The target is an EndoU domain-containing protein from Pseudomonadota: MVHEVGDIATSPSTKWYAQTGTGGVYTSKGDPAKWVAYEVRDGVRMRVVYQPATGKVITAFPDNAPIPPYKPIK

The starting binder is an antibody Fv, its heavy (H:) and light (L:) chains each numbered sequentially: VH: EVQLVESGGGLVQPGGSLRLSCAASGFTFSRHNMHWVRQATGKGLEWVSGINLPNVTLYPDSVKGRFTISRENAKNSLYLQMNSLRAGDTAVYYCARIALFVFFNFYGMDVWGQGTTVTVSS VL: DIQMTQSPSTLSASVGDRVTITCRASQSVGSYLAWYQQKPGKAPKLLIYKASNLQSGVPSRFSGSGSGTEFTLTISSLQPDDFATYYCKQDNKRITFGQGTKVEIK

All structures and effects of substitutions described here are computed predictions, not measurements.

Step 1. In CDR-H2, H:Leu53 rests on target Thr10 and makes a backbone hydrogen bond to Tyr50, while H:Pro54 meets target Trp35 and H:Leu58 meets target Ala53. Are H:L53F, H:P54I and H:L58V together expected to increase affinity?

Prediction: No; a large decrease is expected. The variant cannot be placed reliably on the target, so its contacts cannot show which substitution is responsible. The starting design remains the incumbent, the best so far.

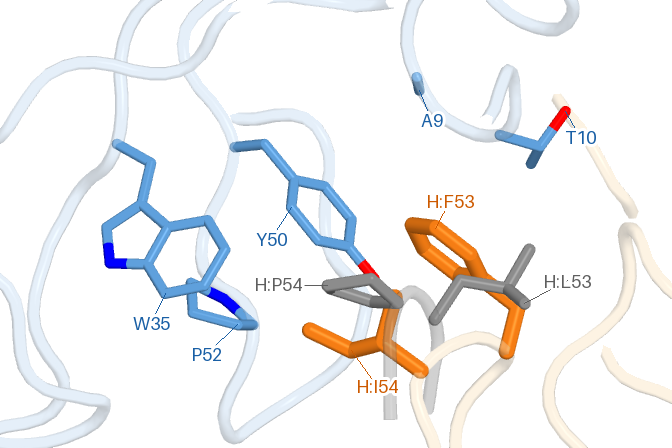
H:L53F and H:P54I near target Thr10, Trp35 and Tyr50, with old side chains gray, new ones orange and target residues blue. Throughout, dashed lines are the polar contacts of just the one model drawn; the description keeps to bonds found in a majority of the models.

Step 2. H:Arg31 forms a salt bridge with target Asp7 and both packs against and hydrogen-bonds to Thr10. H:Tyr107 lies against target Lys56 and hydrogen-bonds to the Val57 backbone. Are H:R31I and H:Y107K tolerated without loss of affinity?

Prediction: No, modelled affinity is lost. H:Ile31 keeps only the packing on Thr10, H:Lys107 finds no stable partner, and some contacts elsewhere disappear. Losing the salt bridge and putting a positive charge near target Lys56 could both contribute.

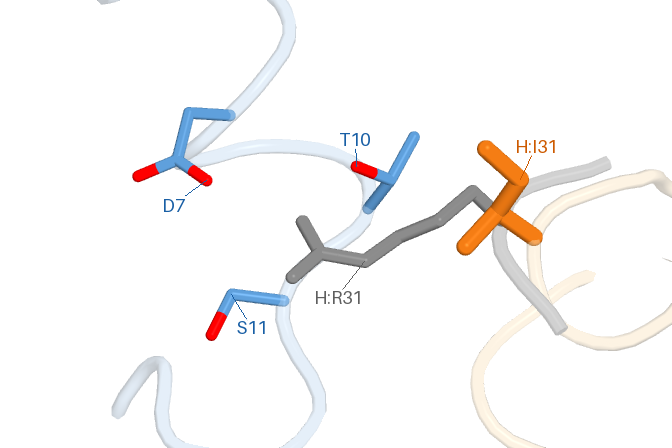
H:R31I beside target Asp7, Thr10 and Ser11.

Step 3. H:Asn52 hydrogen-bonds to the backbone of target Pro52 and sits against Gly55; L:Asn92 grazes target Thr54. Would the variant with H:N52Q and L:N92D be a stronger or a weaker candidate for binding?

Prediction: Weaker, it seems from the model. H:Gln52 keeps the hydrogen bond but leans on Pro52 in place of Gly55, and L:Asp92 only brushes target Thr54 and Lys56. H:Asn33 also loses its hydrogen bond to Gly55, suggesting a poorer fit there.

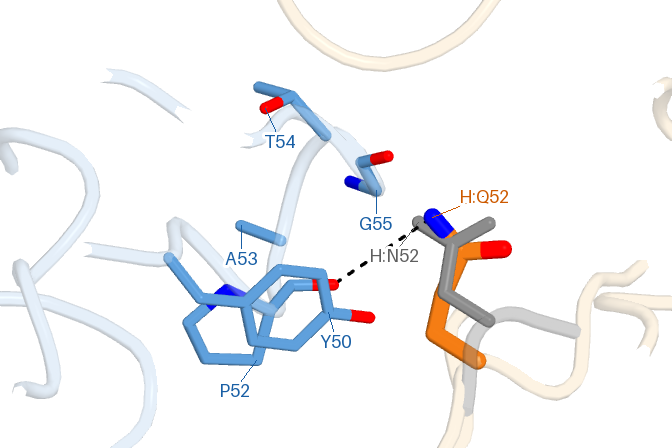
H:N52Q with target Tyr50 and Pro52 through Gly55.

Step 4. H:N52Q now comes alone, again replacing the asparagine that touches target Pro52 and Gly55. Does the binder become less sticky?

Prediction: Yes, it is computed to be less sticky. H:Gln52 makes only glancing contacts, H:Asn33 again loses its bond to Gly55, and H:Phe101 leaves target Thr10. Glutamine carries the same amide as asparagine on an arm one carbon longer, which probably fits this stretch of backbone less snugly.

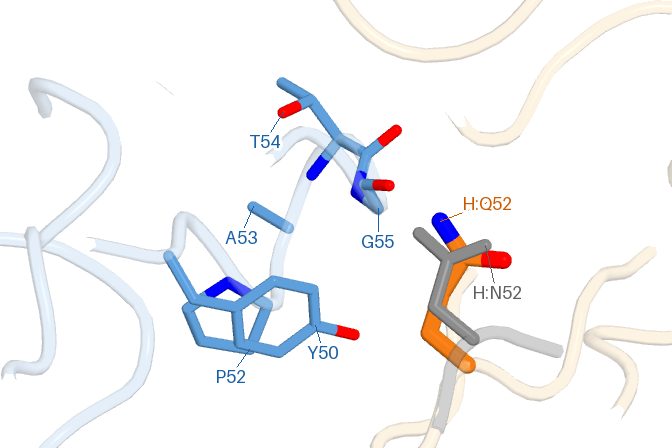
H:N52Q near target Pro52, Ala53, Thr54 and Gly55.

Step 5. H:Phe103, in CDR-H3, packs against target Val2. True or false: the H:F103E variant binds less tightly than the incumbent does.

Prediction: False; it is predicted to bind more tightly, and H:F103E is carried forward. H:Glu103 hardly reaches Val2, so the contacts do not explain the gain. Perhaps this position is exposed enough to water to favor a charged side chain.

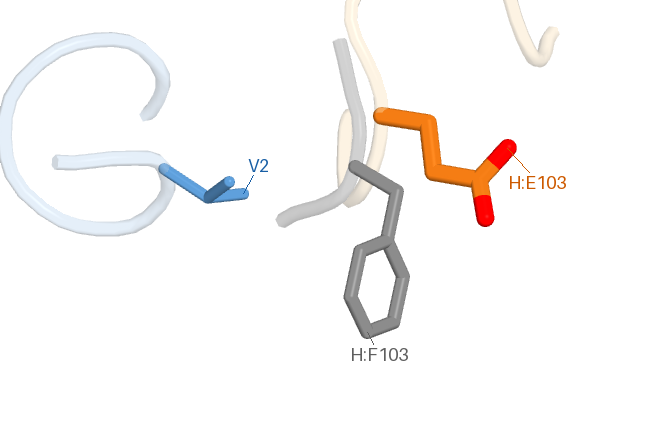
H:F103E beside target Val2.

Step 6. H:Asn52 contacts target Pro52 and Gly55, and its neighbor H:Leu53 contacts target Thr10 and Tyr50. What do H:N52H and H:L53F do to affinity?

Prediction: They raise the computed affinity, and both join the incumbent. H:His52 hydrogen-bonds to the backbones of target Pro52 and Gly55 and lies against Thr54 and Gly55. H:Phe53 preserves the leucine's contacts, although H:Arg31 lets go of target Thr10 and Ser11. A flat, polar histidine ring may suit the exposed backbone around a glycine, but this step does not separate the two substitutions.

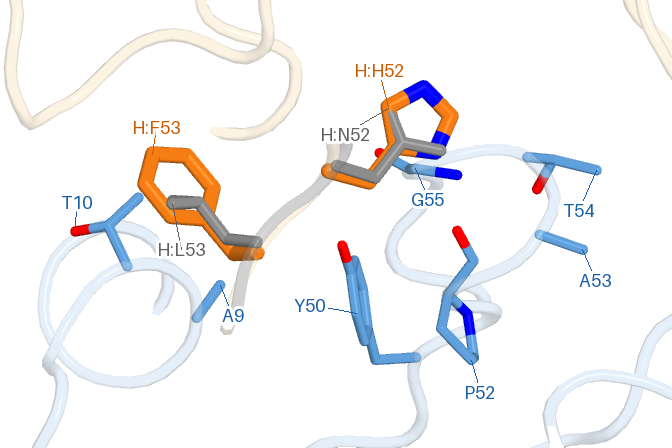
H:N52H and H:L53F with target Thr10, Tyr50, Pro52, Thr54 and Gly55.

Step 7. H:Ser30 and H:Leu100 have no lasting target contact, and L:Asn92 skims target Pro32, Thr54 and Lys56. Are H:S30N, H:L100N and L:N92D expected to increase affinity?

Prediction: Yes, an increase is expected, and all three are kept. H:Asn30 grazes target Thr10, H:Asn100 stays clear of the target, L:Asp92 brushes Thr54 and Lys56, and H:Arg31 settles back on Thr10. The aspartate might attract target Lys56, but it was also in the losing pair of step 3, and no single substitution can take the credit.

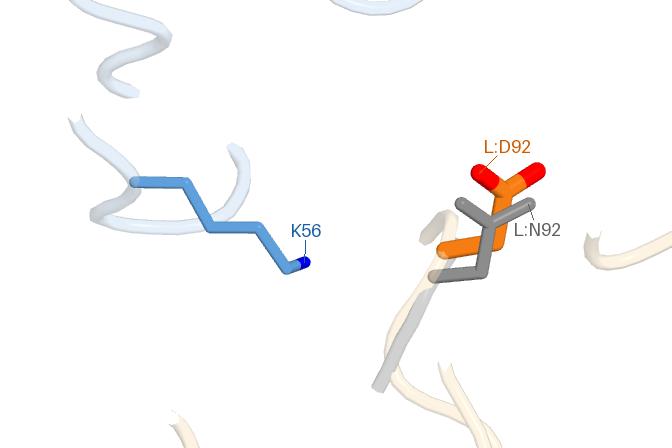
L:N92D beside target Lys56.

Step 8. H:His52 hydrogen-bonds to the target backbone at Pro52 and Gly55 and packs against Thr54 and Gly55. Is H:H52Q tolerated without loss of affinity?

Prediction: No, much of the predicted affinity is lost. H:Gln52 bonds to the backbones of target Pro52 and Ala53, but the packing is gone. As in the earlier glutamine variants, close contact with Gly55 is missing, which suggests that hydrogen bonds alone are not enough here.

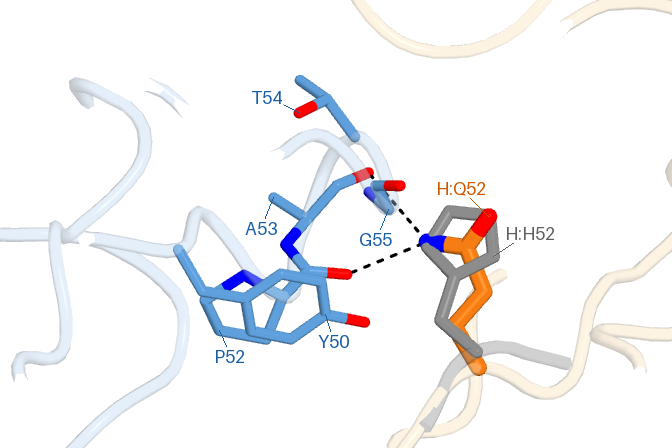
H:H52Q with target Pro52, Ala53, Thr54 and Gly55.

Step 9. H:Leu58 touches target Ala53; H:Phe101 nestles among target Ala9, Thr10, Tyr50, Gly55 and Val57; and H:Tyr107 holds target Lys56 and Val57. Would H:L58V, H:F101N and H:Y107K make a stronger or a weaker candidate?

Prediction: A weaker one, as modelled. H:Val58 still reaches Ala53, but H:Asn101 and H:Lys107 both disengage. New contacts from H:Asn33 to target Gly55 and from H:Phe106 to Lys56 do not compensate. Removing the two aromatic rings is the likely cause, though neither removal is tested alone.

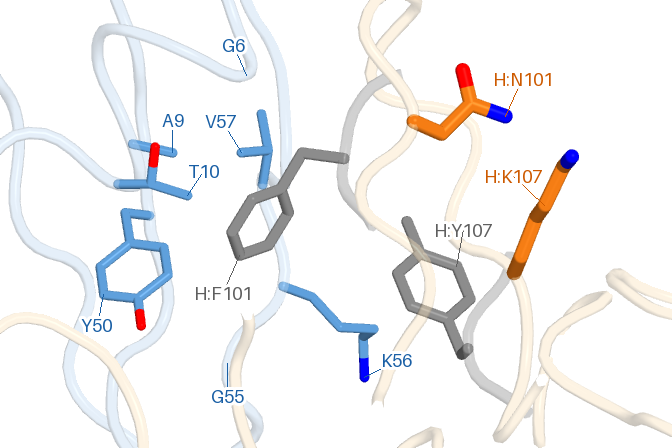
H:F101N and H:Y107K with target Ala9, Thr10, Tyr50, Lys56 and Val57.

Step 10. H:Phe53 rests on target Thr10, and its backbone hydrogen-bonds to Tyr50. With H:F53Y, does the binder become less sticky?

Prediction: Yes, it is expected to be less sticky. Yet H:Tyr53 keeps those contacts, adds packing against target Ala9, Ser11, Trp16 and Tyr50, and hydrogen-bonds to Trp16 and the Ser11 backbone. The contacts do not account for the loss. Possibly, stripping water from the new hydroxyl costs more than its bonds repay.

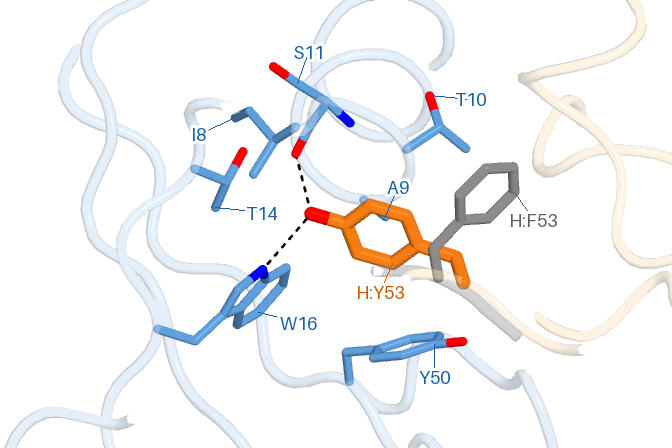
H:F53Y among target Ala9, Thr10, Ser11, Trp16 and Tyr50.

Step 11. H:Leu58 sits against target Ala53. True or false: the H:L58D variant binds less tightly than the incumbent does.

Prediction: True, predicted binding is looser. H:Asp58 leaves Ala53 and only grazes target Tyr26, although H:His52 gains a hydrogen bond to Ala53 and L:Asp92 gains one to target Lys56. A carboxylate is probably a poor replacement for a nonpolar side chain beside alanine's methyl group.

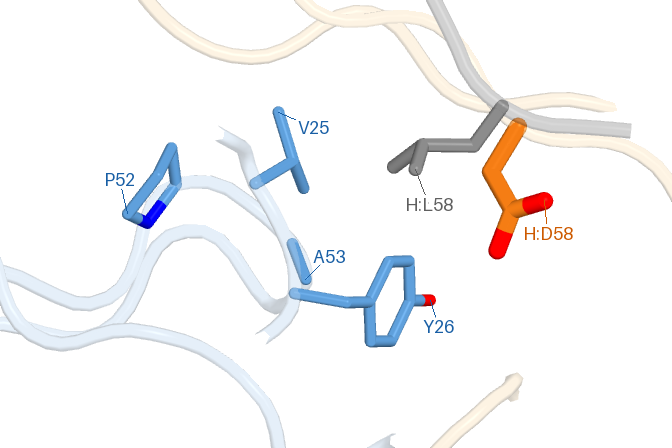
H:L58D near target Val25, Tyr26, Pro52 and Ala53.

Step 12. H:His52 engages target Pro52, Thr54 and Gly55, while H:Asn55 has no regular partner on the target. What do H:H52Q and H:N55G do to affinity?

Prediction: They sharply reduce the modelled affinity. H:Gln52 again bonds to the target backbone at Pro52 and Ala53 without packing, H:Gly55 stays unengaged, and H:Arg31 slips off target Thr10. Given step 8, losing the histidine is probably enough to explain the drop.

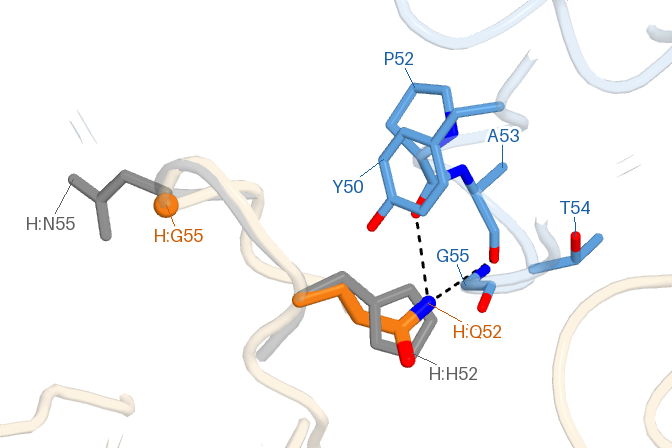
H:H52Q and H:N55G with target Tyr50 and Pro52 through Gly55.

Step 13. In the incumbent, H:Arg31 of CDR-H1 leans on target Thr10. Is H:R31L expected to increase affinity?

Prediction: No; a decrease is expected. H:Leu31 leans on Thr10 too, so direct contacts leave the result unexplained. Arginine may retain a longer-range attraction to target Asp7, its partner in the starting design, which neither leucine nor the isoleucine of step 2 can supply.

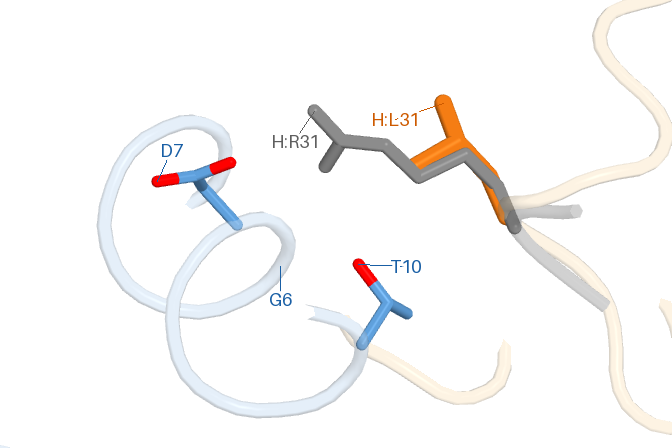
H:R31L beside target Gly6, Asp7 and Thr10.

Step 14. H:Asn30 brushes target Thr10, H:Pro54 packs against target Trp35, and H:Leu58 against target Ala53. Are H:N30L, H:P54G and H:L58W tolerated without loss of affinity?

Prediction: No, computed affinity falls steeply, and no dependable bound arrangement emerges. Glycine may loosen a loop that proline stiffens, or tryptophan may be too bulky. The similar result in step 1 also involves H:Pro54 and H:Leu58, but neither step isolates a cause.

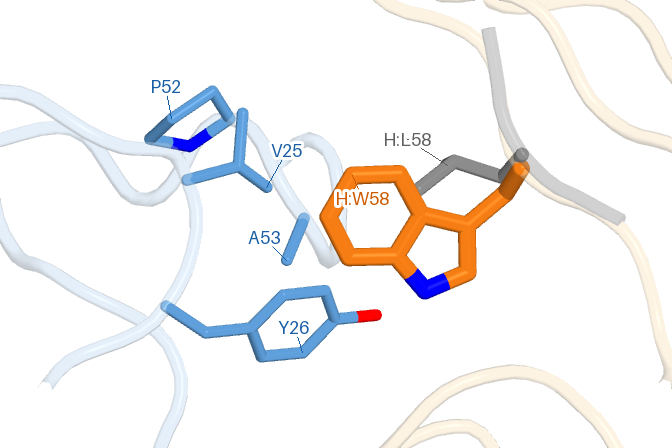
H:L58W near target Val25, Tyr26, Pro52 and Ala53, with the variant overlaid on the incumbent's pose.

Step 15. H:Phe104 has no persistent target contact in the incumbent, and L:Tyr32, in CDR-L1, lies against target Lys56. Would H:F104Y with L:Y32M make a stronger or a weaker candidate?

Prediction: Neither; predicted binding is about equivalent, and the incumbent stays. H:Tyr104 remains unengaged, L:Met32 only skims Lys56, and H:Phe101 loses its packing on target Ala9, Thr10 and Val57. The contacts do not show why these losses cost so little.

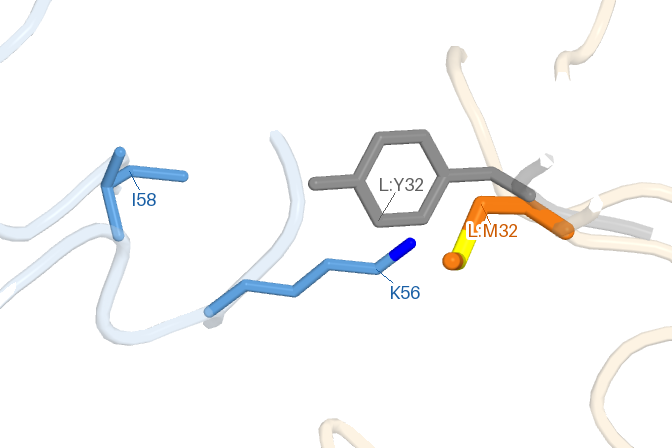
L:Y32M beside target Lys56 and Ile58.

The best design overall carries H:S30N, H:N52H, H:L53F, H:L100N, H:F103E and L:N92D, and is predicted to bind far better than the start: VH: EVQLVESGGGLVQPGGSLRLSCAASGFTFNRHNMHWVRQATGKGLEWVSGIHFPNVTLYPDSVKGRFTISRENAKNSLYLQMNSLRAGDTAVYYCARIANFVEFNFYGMDVWGQGTTVTVSS VL: DIQMTQSPSTLSASVGDRVTITCRASQSVGSYLAWYQQKPGKAPKLLIYKASNLQSGVPSRFSGSGSGTEFTLTISSLQPDDFATYYCKQDDKRITFGQGTKVEIK

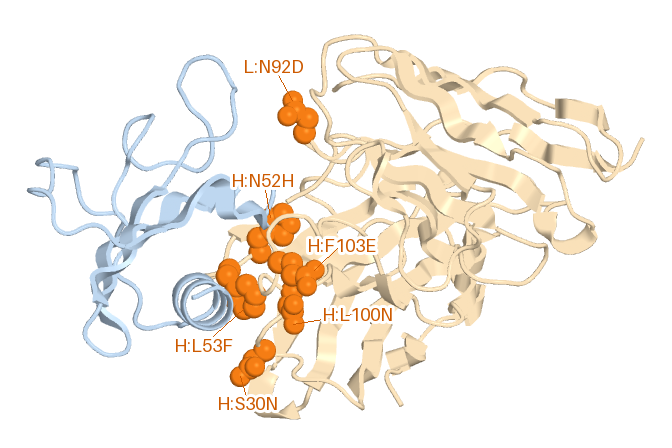
The whole final complex, with the target pale blue, the binder pale orange and the side chains that differ from the start as orange spheres.

What does this target want from a binder?

The predictions favor a CDR-H2 that fits closely against target Pro52 through Gly55. That means histidine at H:52, offering both packing and backbone hydrogen bonds, and a nonpolar residue such as H:Leu58 against Ala53. They prefer phenylalanine to tyrosine at H:53, by target Thr10, and arginine to leucine at H:31. At H:103, they prefer glutamate to phenylalanine despite its slight contact.

On the less certain evidence of combined substitutions, they favor keeping H:Pro54 against target Trp35 and aromatic rings at H:101 and H:107. Target Lys56 is held by H:Tyr107, the apparently replaceable L:Tyr32, and a salt bridge from L:Asp91, which no step tests.

The predictions argue against glutamine at H:52, aspartate at H:58 and, tentatively, lysine at H:107. They also warn against choosing a side chain just because it adds contacts.